# Editing an antibody against a bacterial LAGLIDADG protein

The target is a bacterial homing endonuclease LAGLIDADG domain-containing protein.

Target sequence: MQGNKTLVNAPEDKVFWVHDGPKLRNLVDLRDLLQGLKESMFKFHVSEAKNDFANWINDVLGEAELAKKLRKIKSKRYTFKALNNYLVDHFGV

Starting antibody Fv, numbered sequentially along each chain: VH: QVQLVQSGSELKKPGASVKVSCKASEYTFTSYPINWVKQAPGQGFEWMGWINTAAGEATYAQGFTGRFVFSLDTSVSTAYLQISSLKAEDTATYYCANKQDYEMEYWGQGTTVTVSS VL: DVVMTQTPPSLPVNPGEPASISCRSSQSLLGIYGETELHWYLQKPGQSPQLLIYKVSNRASGVPDRFSGSGSGTDFTLKISWVEAEDVGVYFCSQDLGVSDTFGGGTKLEIK

Co-folded model of the target and the binder:
């Protein structure tokens, strides 16, 4: 088991703007969102061609390993499960 | 068209091991996670967890974190469930299912593992 | 884990009559942004389970419109407006809102 990382908040000008939804500051905000998020809101950000969450995680939050794990997942439910595992394993949350 | 074909039923003694296979066809194996589900005789279902087929990373439900191992061989589009130190309570039918989208959910035919002393 | 309680455990029905199956969860299945993660499966004799209804009320592909789902929060119902011989099997509700998926104990539907 790796040592726990400290949760990073996005800078104010780089928070994630969920389509028809809230602003996200960190990975915990994203996990909370994904639990029961509407499919239309999720599919706006994740399709066969793109994953806006993975891009933000990599580019703003600096979690390249997590971004790679999520990039091929096209379902909200499994994005949530994979993110939760990563948070528990690496951040203790 | 999409198919998940599981290995045949097994009769085992307590303390042995078993490895159940789940071979996928007619879709890109690494595009959908594989779930494992246990159904004891005359009982309902217990979700055992899932494996991310792109990353090769397994997630286990509580109660399945010890003697149960999910693995893959992507060269033959196959997922595996291995159960070690078999107990009588492991007697069940085990299903694999590819699940990412409710409209494209497919289940294997099931593999019955019988553990008897 | 979320406990799913199904009633009745056994449901004998005459052909052509309606049937109703209840499922209750130990906590709300409603997500913050509006999705309710309650699903129904049918396992016909000798077969693997198949998805019947997803997200409370959406019929899976190929499911006849005599099947309908309803409910909210913690209380859910599957209805068959007219039971046919092919409907025999065990019906399960399930949830996948949280980290772990859980299933109800099942309702065995039988023709009287």
């Amino acid at each position: 088991m790796q040592g726990n990382k400290t949760l990073v908040n996005a800078p104010e000008d780089k928070v994630f703007w969920v389509h028809d939804g809230p602003k996200l500051r960190n990975l915990v905000d994203l996990r909370d969102l994904l639990q029961g998020l509407k499919e239309s809101m999720f599919k706006f950000h994740v399709s066969e061609a793109k994953n806006d969450f993975a891009n933000w995680i990599n580019d703003v939050l600096g979690e390249a390993e997590l971004a790679k794990k999520l990039r091929k997942i096209k379902s909200k439910r499994y994005t949530f499960k994979a993110l939760n595992n990563y948070l528990v394993d690496h951040f203790g949350v | 068209q999409v198919q998940l074909v599981q290995s045949g039923s097994e009769l085992k003694k307590p303390g042995a091991s078993v490895k159940v296979s789940c071979k996928a066809s007619e879709y890109t194996f690494t595009s959908y996670p594989i779930n494992w589900v246990k159904q004891a005789p005359g009982q309902g279902f217990e979700w055992m967890g899932w494996i991310n087929t792109a990353a090769g990373e397994a997630t286990y439900a509580q109660g399945f974190t010890g003697r149960f191992v999910f693995s893959l061989d992507t060269s033959v589009s196959t997922a595996y469930l291995q159960i070690s130190s078999l107990k009588a309570e492991d007697t069940a039918t085990y299903y694999c299912a590819n699940k990412q989208d409710y409209e494209m959910e497919y289940w294997g035919q099931g593999t019955t593992v019988t553990v008897s002393s | 884990d979320v406990v799913m309680t199904q009633t009745p455990p056994s449901l004998p029905v005459n052909p052509g009559e309606p049937a109703s199956i209840s499922c209750r969860s130990s906590q709300s299945l409603l997500g913050i942004y509006g999705e309710t993660e309650l699903h129904w499966y049918l396992q016909k004799p000798g077969q693997s389970p198949q998805l019947l209804i997803y997200k409370v009320s959406n019929r899976a592909s190929g499911v006849p419109d005599r099947f309908s789902g309803s409910g909210s929060g913690t209380d859910f119902t599957l209805k068959i407006s007219w039971v046919e011989a092919e409907d025999v099997g065990v019906y399960f509700c399930s949830q996948d809102l949280g980290v772990s998926d859980t299933f109800g104990g099942g309702t065995k539907l039988e023709i009287k």

Binding was never measured, and all structures and outcomes below are computed predictions.

## Trial 1: heavy Thr59Tyr and light Asp101Gln

Heavy Thr59Tyr and light Asp101Gln together rank far lower than the starting design, which stays the baseline. Thr59, in CDR-H2, hydrogen-bonds to target Asn85, while Asp101, in CDR-L3, forms a salt bridge with target Lys81. The variant cannot be placed reliably on the target. Losing the charge pair may matter, but the two edits cannot be separated.

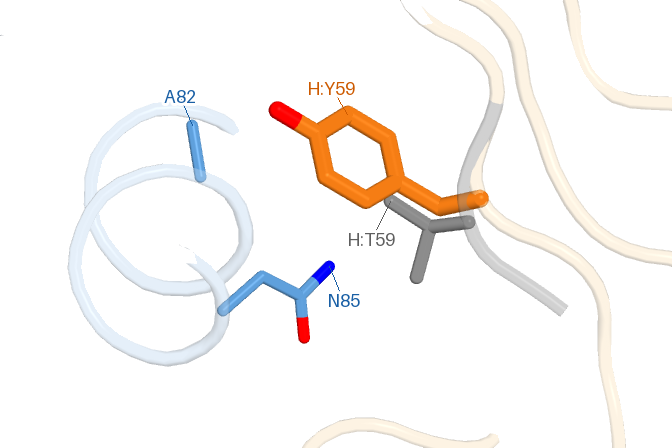
Heavy Thr59Tyr near target Ala82 and Asn85, with the old side chain gray, the new one orange and target residues blue. These views use one predicted model apiece and draw its polar contacts as dashes; the discussion ignores those that don't recur across predictions.

## Trial 2: heavy Glu57Tyr

Heavy Glu57Tyr is far inferior by the score. This CDR-H2 glutamate makes a salt bridge with target Lys69, and tyrosine leaves the binding mode uncertain. The attraction to the lysine seems to outweigh any repulsion from nearby target Asp89.

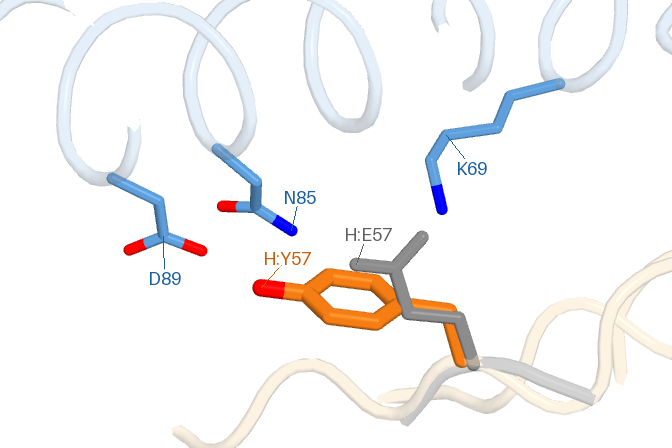
Heavy Glu57Tyr, overlaid on the earlier pose, with target Lys69, Asn85 and Asp89.

## Trial 3: light Gly34Met

With light Gly34Met, the design ranks much worse. The CDR-L1 glycine grazes target Gly36 and Lys38, and methionine only brushes Gly36. So small a contact change explains little, though the loop may need glycine's flexibility.

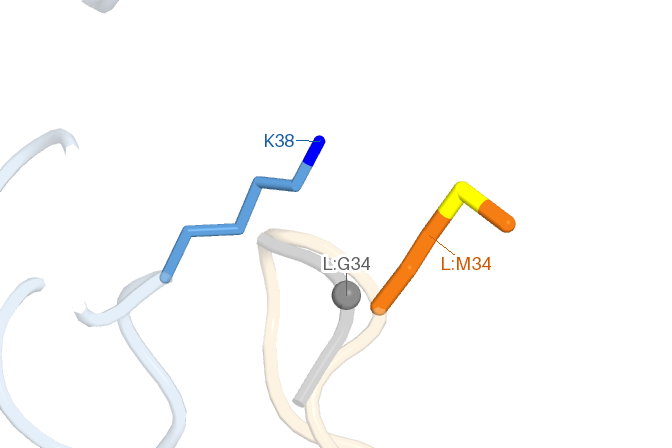
Light Gly34Met beside target Lys38.

## Trial 4: light Glu37Leu and Asp101Leu

The pair light Glu37Leu and Asp101Leu ranks far below the baseline. Glu37, in CDR-L1, pairs with target Lys76 while lying near the like-charged target Glu39, and Asp101 pairs with target Lys81. Leucine can make neither salt bridge, and no dependable pose emerges. Either edit, or both, could be responsible.

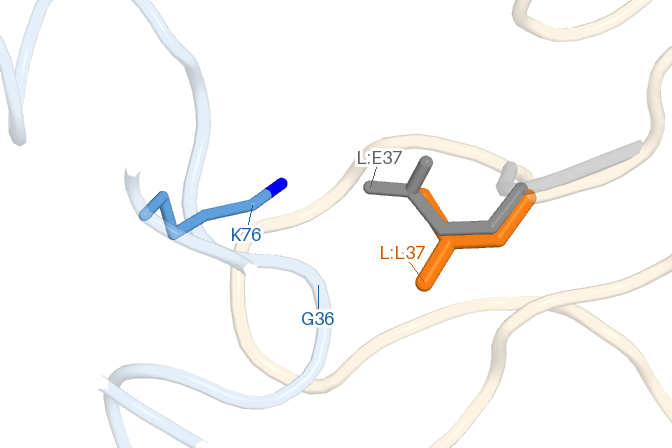
Light Glu37Leu, overlaid on the earlier pose, with target Gly36 and Lys76.

## Trial 5: heavy Ala54Arg

Heavy Ala54Arg ranks far worse. The small CDR-H2 alanine rests against Lys72 in a target loop, whereas the arginine variant has no trustworthy placement. A long, positive side chain plausibly crowds and repels that lysine.

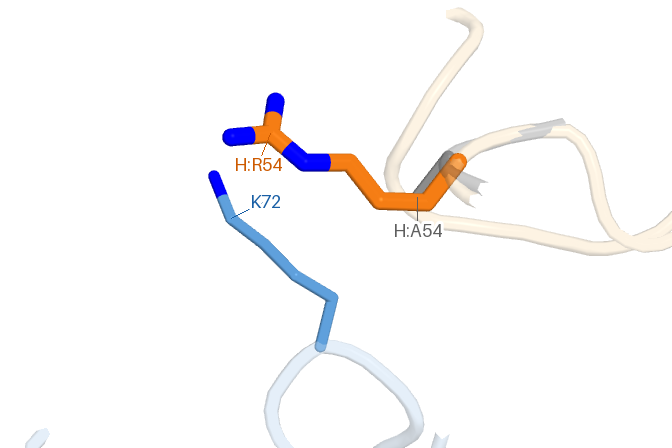
Heavy Ala54Arg, overlaid on the earlier pose, beside target Lys72.

## Trial 6: light Leu97Val

By the score, light Leu97Val is greatly inferior. The CDR-L3 leucine lies against target Gln35, and valine trades that packing for a backbone hydrogen bond. Meanwhile light Tyr33 loses target Pro22, and light Glu35 loses its backbone bond to target Gly36. Leucine's extra reach may help seat the neighboring CDR-L1.

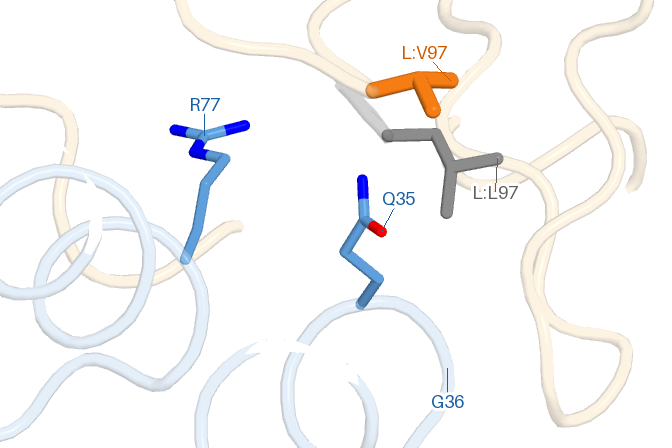
Light Leu97Val with target Gln35, Gly36 and Arg77.

## Trial 7: heavy Ala55Ile

Heavy Ala55Ile ranks higher and becomes the baseline. Alanine at this CDR-H2 position makes no lasting contact, but isoleucine reaches target Lys69, whose long hydrocarbon stem suits a nonpolar partner.

Elsewhere, heavy Asn52 and light Glu35 gain hydrogen bonds to the backbones of target Lys69 and Glu39, respectively, and heavy Asp101 pairs with target Lys43. The added packing may steady the wider interface.

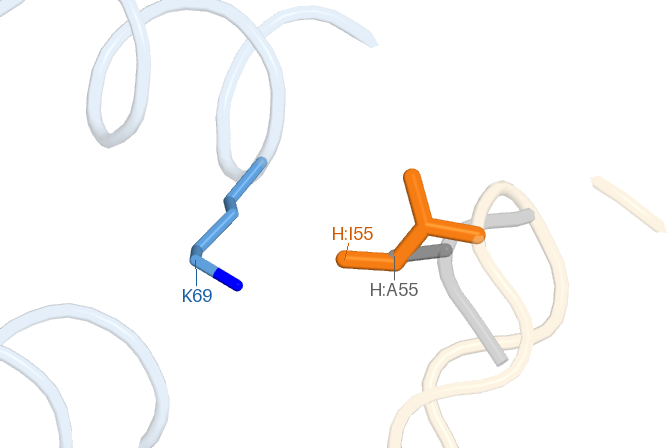
Heavy Ala55Ile beside target Lys69.

## Trial 8: heavy Thr59Tyr and Lys99Leu

Combined, heavy Thr59Tyr and Lys99Leu rank better, and both carry forward. Thr59 now only skims target Asn85, while tyrosine's broad ring covers both Ala82 and Asn85 on that helix. In CDR-H3, Leu99 keeps the lysine's backbone hydrogen bond to target Arg77 but gives up its packing against Arg77 and Tyr78.

Light Asp101 gains a salt bridge to target Arg77, heavy Tyr102 loses contact with that arginine, and heavy Asp101 lets go of target Lys43. Better helix coverage and one less positive charge beside Arg77 could both help, but neither edit is tested alone. Tyr59 is evidently acceptable here, which casts suspicion on Asp101Gln in trial 1.

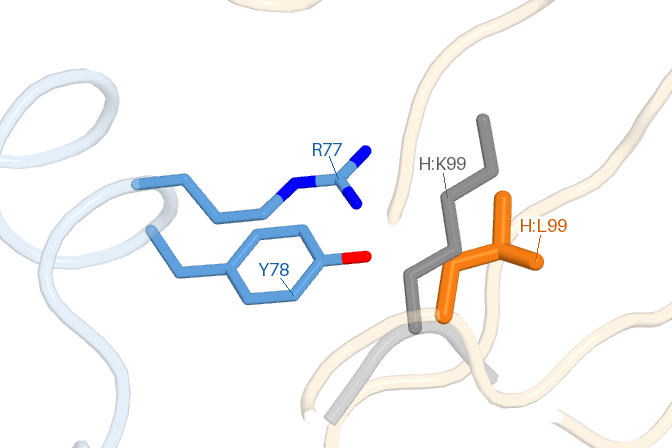
Heavy Lys99Leu with target Arg77 and Tyr78.

## Trial 9: heavy Asn35Val and light Glu35Gly

A design carrying heavy Asn35Val and light Glu35Gly ranks lower. In CDR-H1, valine still touches target Tyr78 but cannot supply asparagine's hydrogen bond. In CDR-L1, glycine loses the glutamate's backbone bond to target Gly36 and its contact with Lys38.

The heavy chain's contacts shift too: Tyr32 and Asn52 reach target Lys74 and Ile73, while Tyr59 loses target Ala82 and Leu99 loses target Arg77. Which edit drives this is unclear.

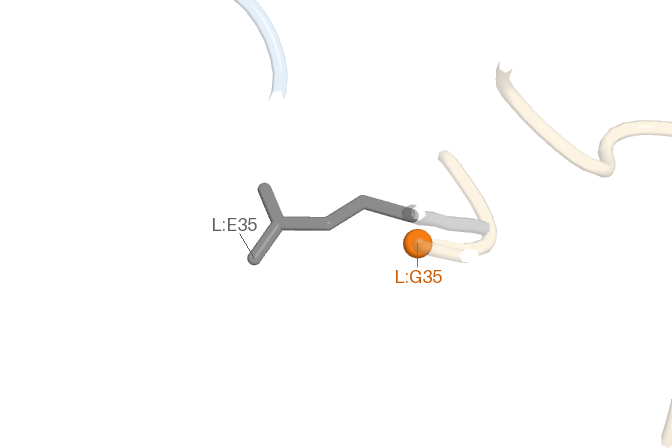
Light Glu35Gly, with the old binder overlaid on the new pose and no target residue close enough to draw.

## Trial 10: light Ala60Val

Light Ala60Val is superior by the score, making it the new baseline. Neither residue at this CDR-L2 position holds a contact with the target, and the salt bridge from light Asp101 to target Arg77 disappears. The contacts do not explain the gain.

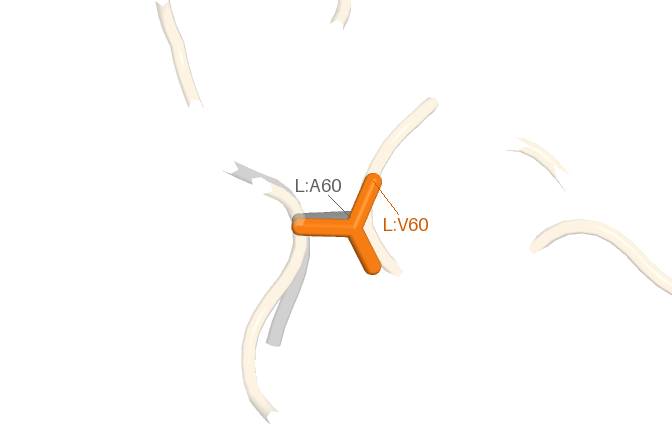
Light Ala60Val, with no target residue near enough to show.

## Trial 11: light Glu37Trp

Light Glu37Trp ranks about level with the baseline and is not kept. Tryptophan retains contact with target Gly36, replaces the salt bridge to Lys76 with packing, and removes a negative charge near Glu39.

Light Ile32 gains target Leu33, and light Tyr33 leaves target Pro22 for Leu37 and Lys38, while light Glu35 loses its bond to target Gly36. The gains and losses appear to cancel, so the Lys76 salt bridge looks replaceable.

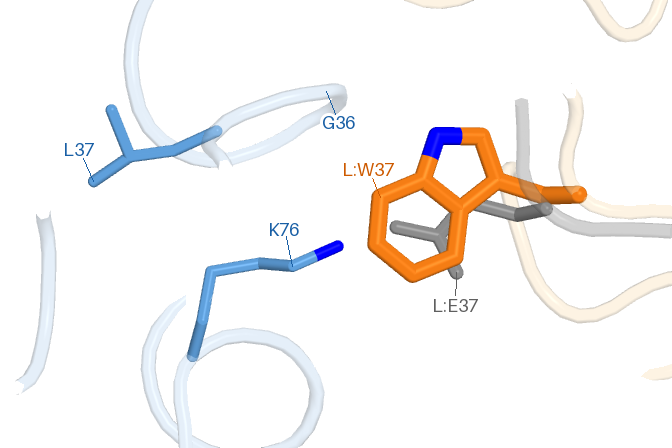
Light Glu37Trp with target Gly36, Leu37 and Lys76.

## Trial 12: heavy Glu57Trp

After heavy Glu57Trp, the design ranks far lower. Tryptophan still lies along target Lys69 but cannot form the salt bridge. Despite new contacts elsewhere, heavy Trp50 loses target Lys81 and Ala82, and heavy Asn52 loses its bond to the Lys69 backbone. Together with trial 2, this suggests that an aromatic ring is a poor substitute for the acid.

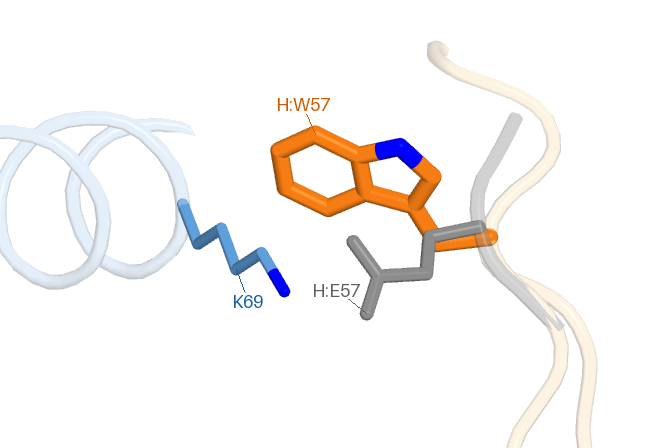
Heavy Glu57Trp beside target Lys69.

## Trial 13: light Gly31Ser

Light Gly31Ser ranks worse. The CDR-L1 glycine has only glancing contact with target Gln35 and Gly36, while serine hydrogen-bonds to the Gln35 backbone and presses against Gly36. Across the interface, however, heavy Asn52 loses its bond to target Lys69, and heavy Ile55 and Glu57 lose their packing there. The local gain may tilt the antibody away from a more valuable site.

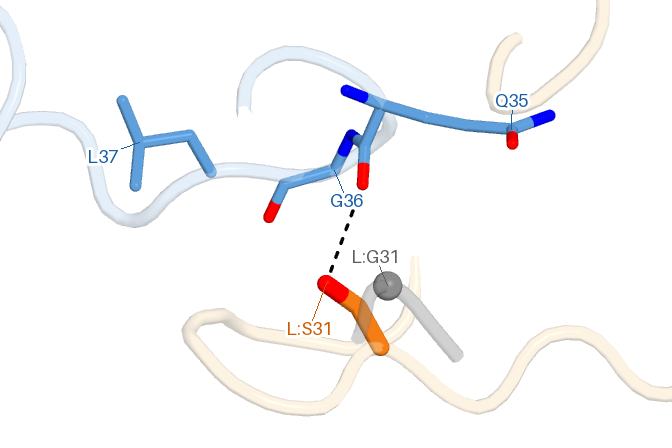
Light Gly31Ser with target Gln35, Gly36 and Leu37.

## Trial 14: light Tyr33Gln

The score finds light Tyr33Gln inferior. This CDR-L1 tyrosine spans target Pro22 and Leu33. Glutamine keeps Leu33, gives up Pro22, and adds contacts with Gly36 and Leu37 plus a backbone bond to Gln35. Light Glu37 and Leu97 also lose interactions with that target loop. A ring probably suits the nonpolar patch better than a flexible amide does.

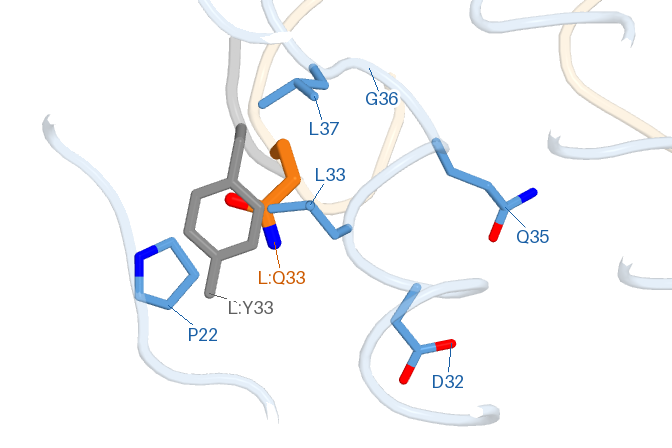
Light Tyr33Gln with target Pro22, Asp32, Leu33, Gln35, Gly36 and Leu37.

## Trial 15: heavy Tyr59Ala and light Val99Asp

Heavy Tyr59Ala with light Val99Asp ranks much worse. Alanine loses target Ala82 and scarcely reaches Asn85. In CDR-L3, aspartate keeps valine's backbone bond to target Lys81 and adds a hydrogen bond to Asn84, but loses Phe80. Light Leu97 also drops its bond to target Gln35. Both edits strip packing from the same helix, a likely cause, though their shares are unknown.

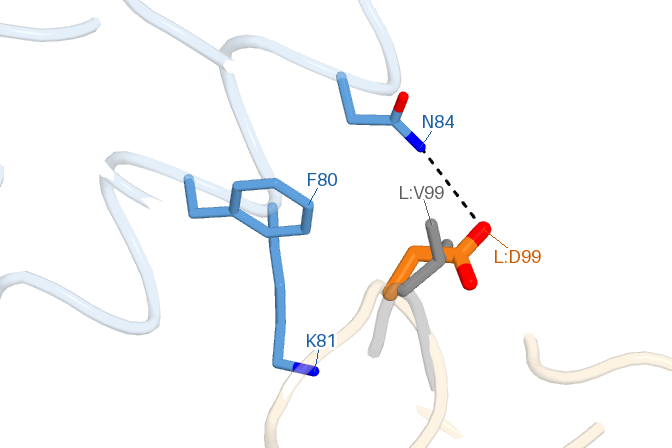
Light Val99Asp with target Phe80, Lys81 and Asn84.

## The resulting design

The best design is the baseline from trial 10, carrying heavy Ala55Ile, Thr59Tyr and Lys99Leu with light Ala60Val. It ranks far higher than the start, and its interface is predicted with confidence.

Final sequence: VH: QVQLVQSGSELKKPGASVKVSCKASEYTFTSYPINWVKQAPGQGFEWMGWINTAIGEAYYAQGFTGRFVFSLDTSVSTAYLQISSLKAEDTATYYCANLQDYEMEYWGQGTTVTVSS VL: DVVMTQTPPSLPVNPGEPASISCRSSQSLLGIYGETELHWYLQKPGQSPQLLIYKVSNRVSGVPDRFSGSGSGTDFTLKISWVEAEDVGVYFCSQDLGVSDTFGGGTKLEIK

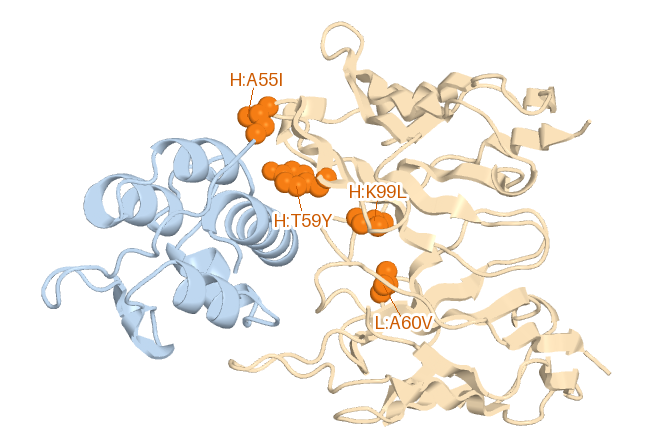
The final complex, with the target pale blue, the binder pale orange and side chains that differ from the start as orange spheres.

## What this target wants

The predictions favor a binder that covers the target helix from Arg77 to Asn85 with aromatic and aliphatic side chains. Heavy Pro33 and Trp50 meet target Tyr78, with heavy Asn35 supplying a hydrogen bond. Heavy Tyr59 covers target Ala82 and Asn85, and light Val99 meets target Phe80. Light Asp96 and Asp101 provide acids for target Arg77 and Lys81, while heavy Leu99 holds Arg77 through its backbone.

Target Lys69 appears to want both an acid, heavy Glu57, and a nonpolar neighbor, heavy Ile55, with a small residue at heavy 54 beside target Lys72. On the other side, the predictions favor light Tyr33 against target Pro22 and Leu33, light Leu97 against target Gln35, and glycines at light 31 and 34. Light 37 accepts glutamate or tryptophan, and valine is preferred to alanine at light 60 for reasons unknown.

They disfavor aromatics at heavy 57, arginine at heavy 54 and, less certainly, removing the charge of light Asp101. They also warn against accepting a new hydrogen bond at the cost of existing packing, whether locally or across the interface.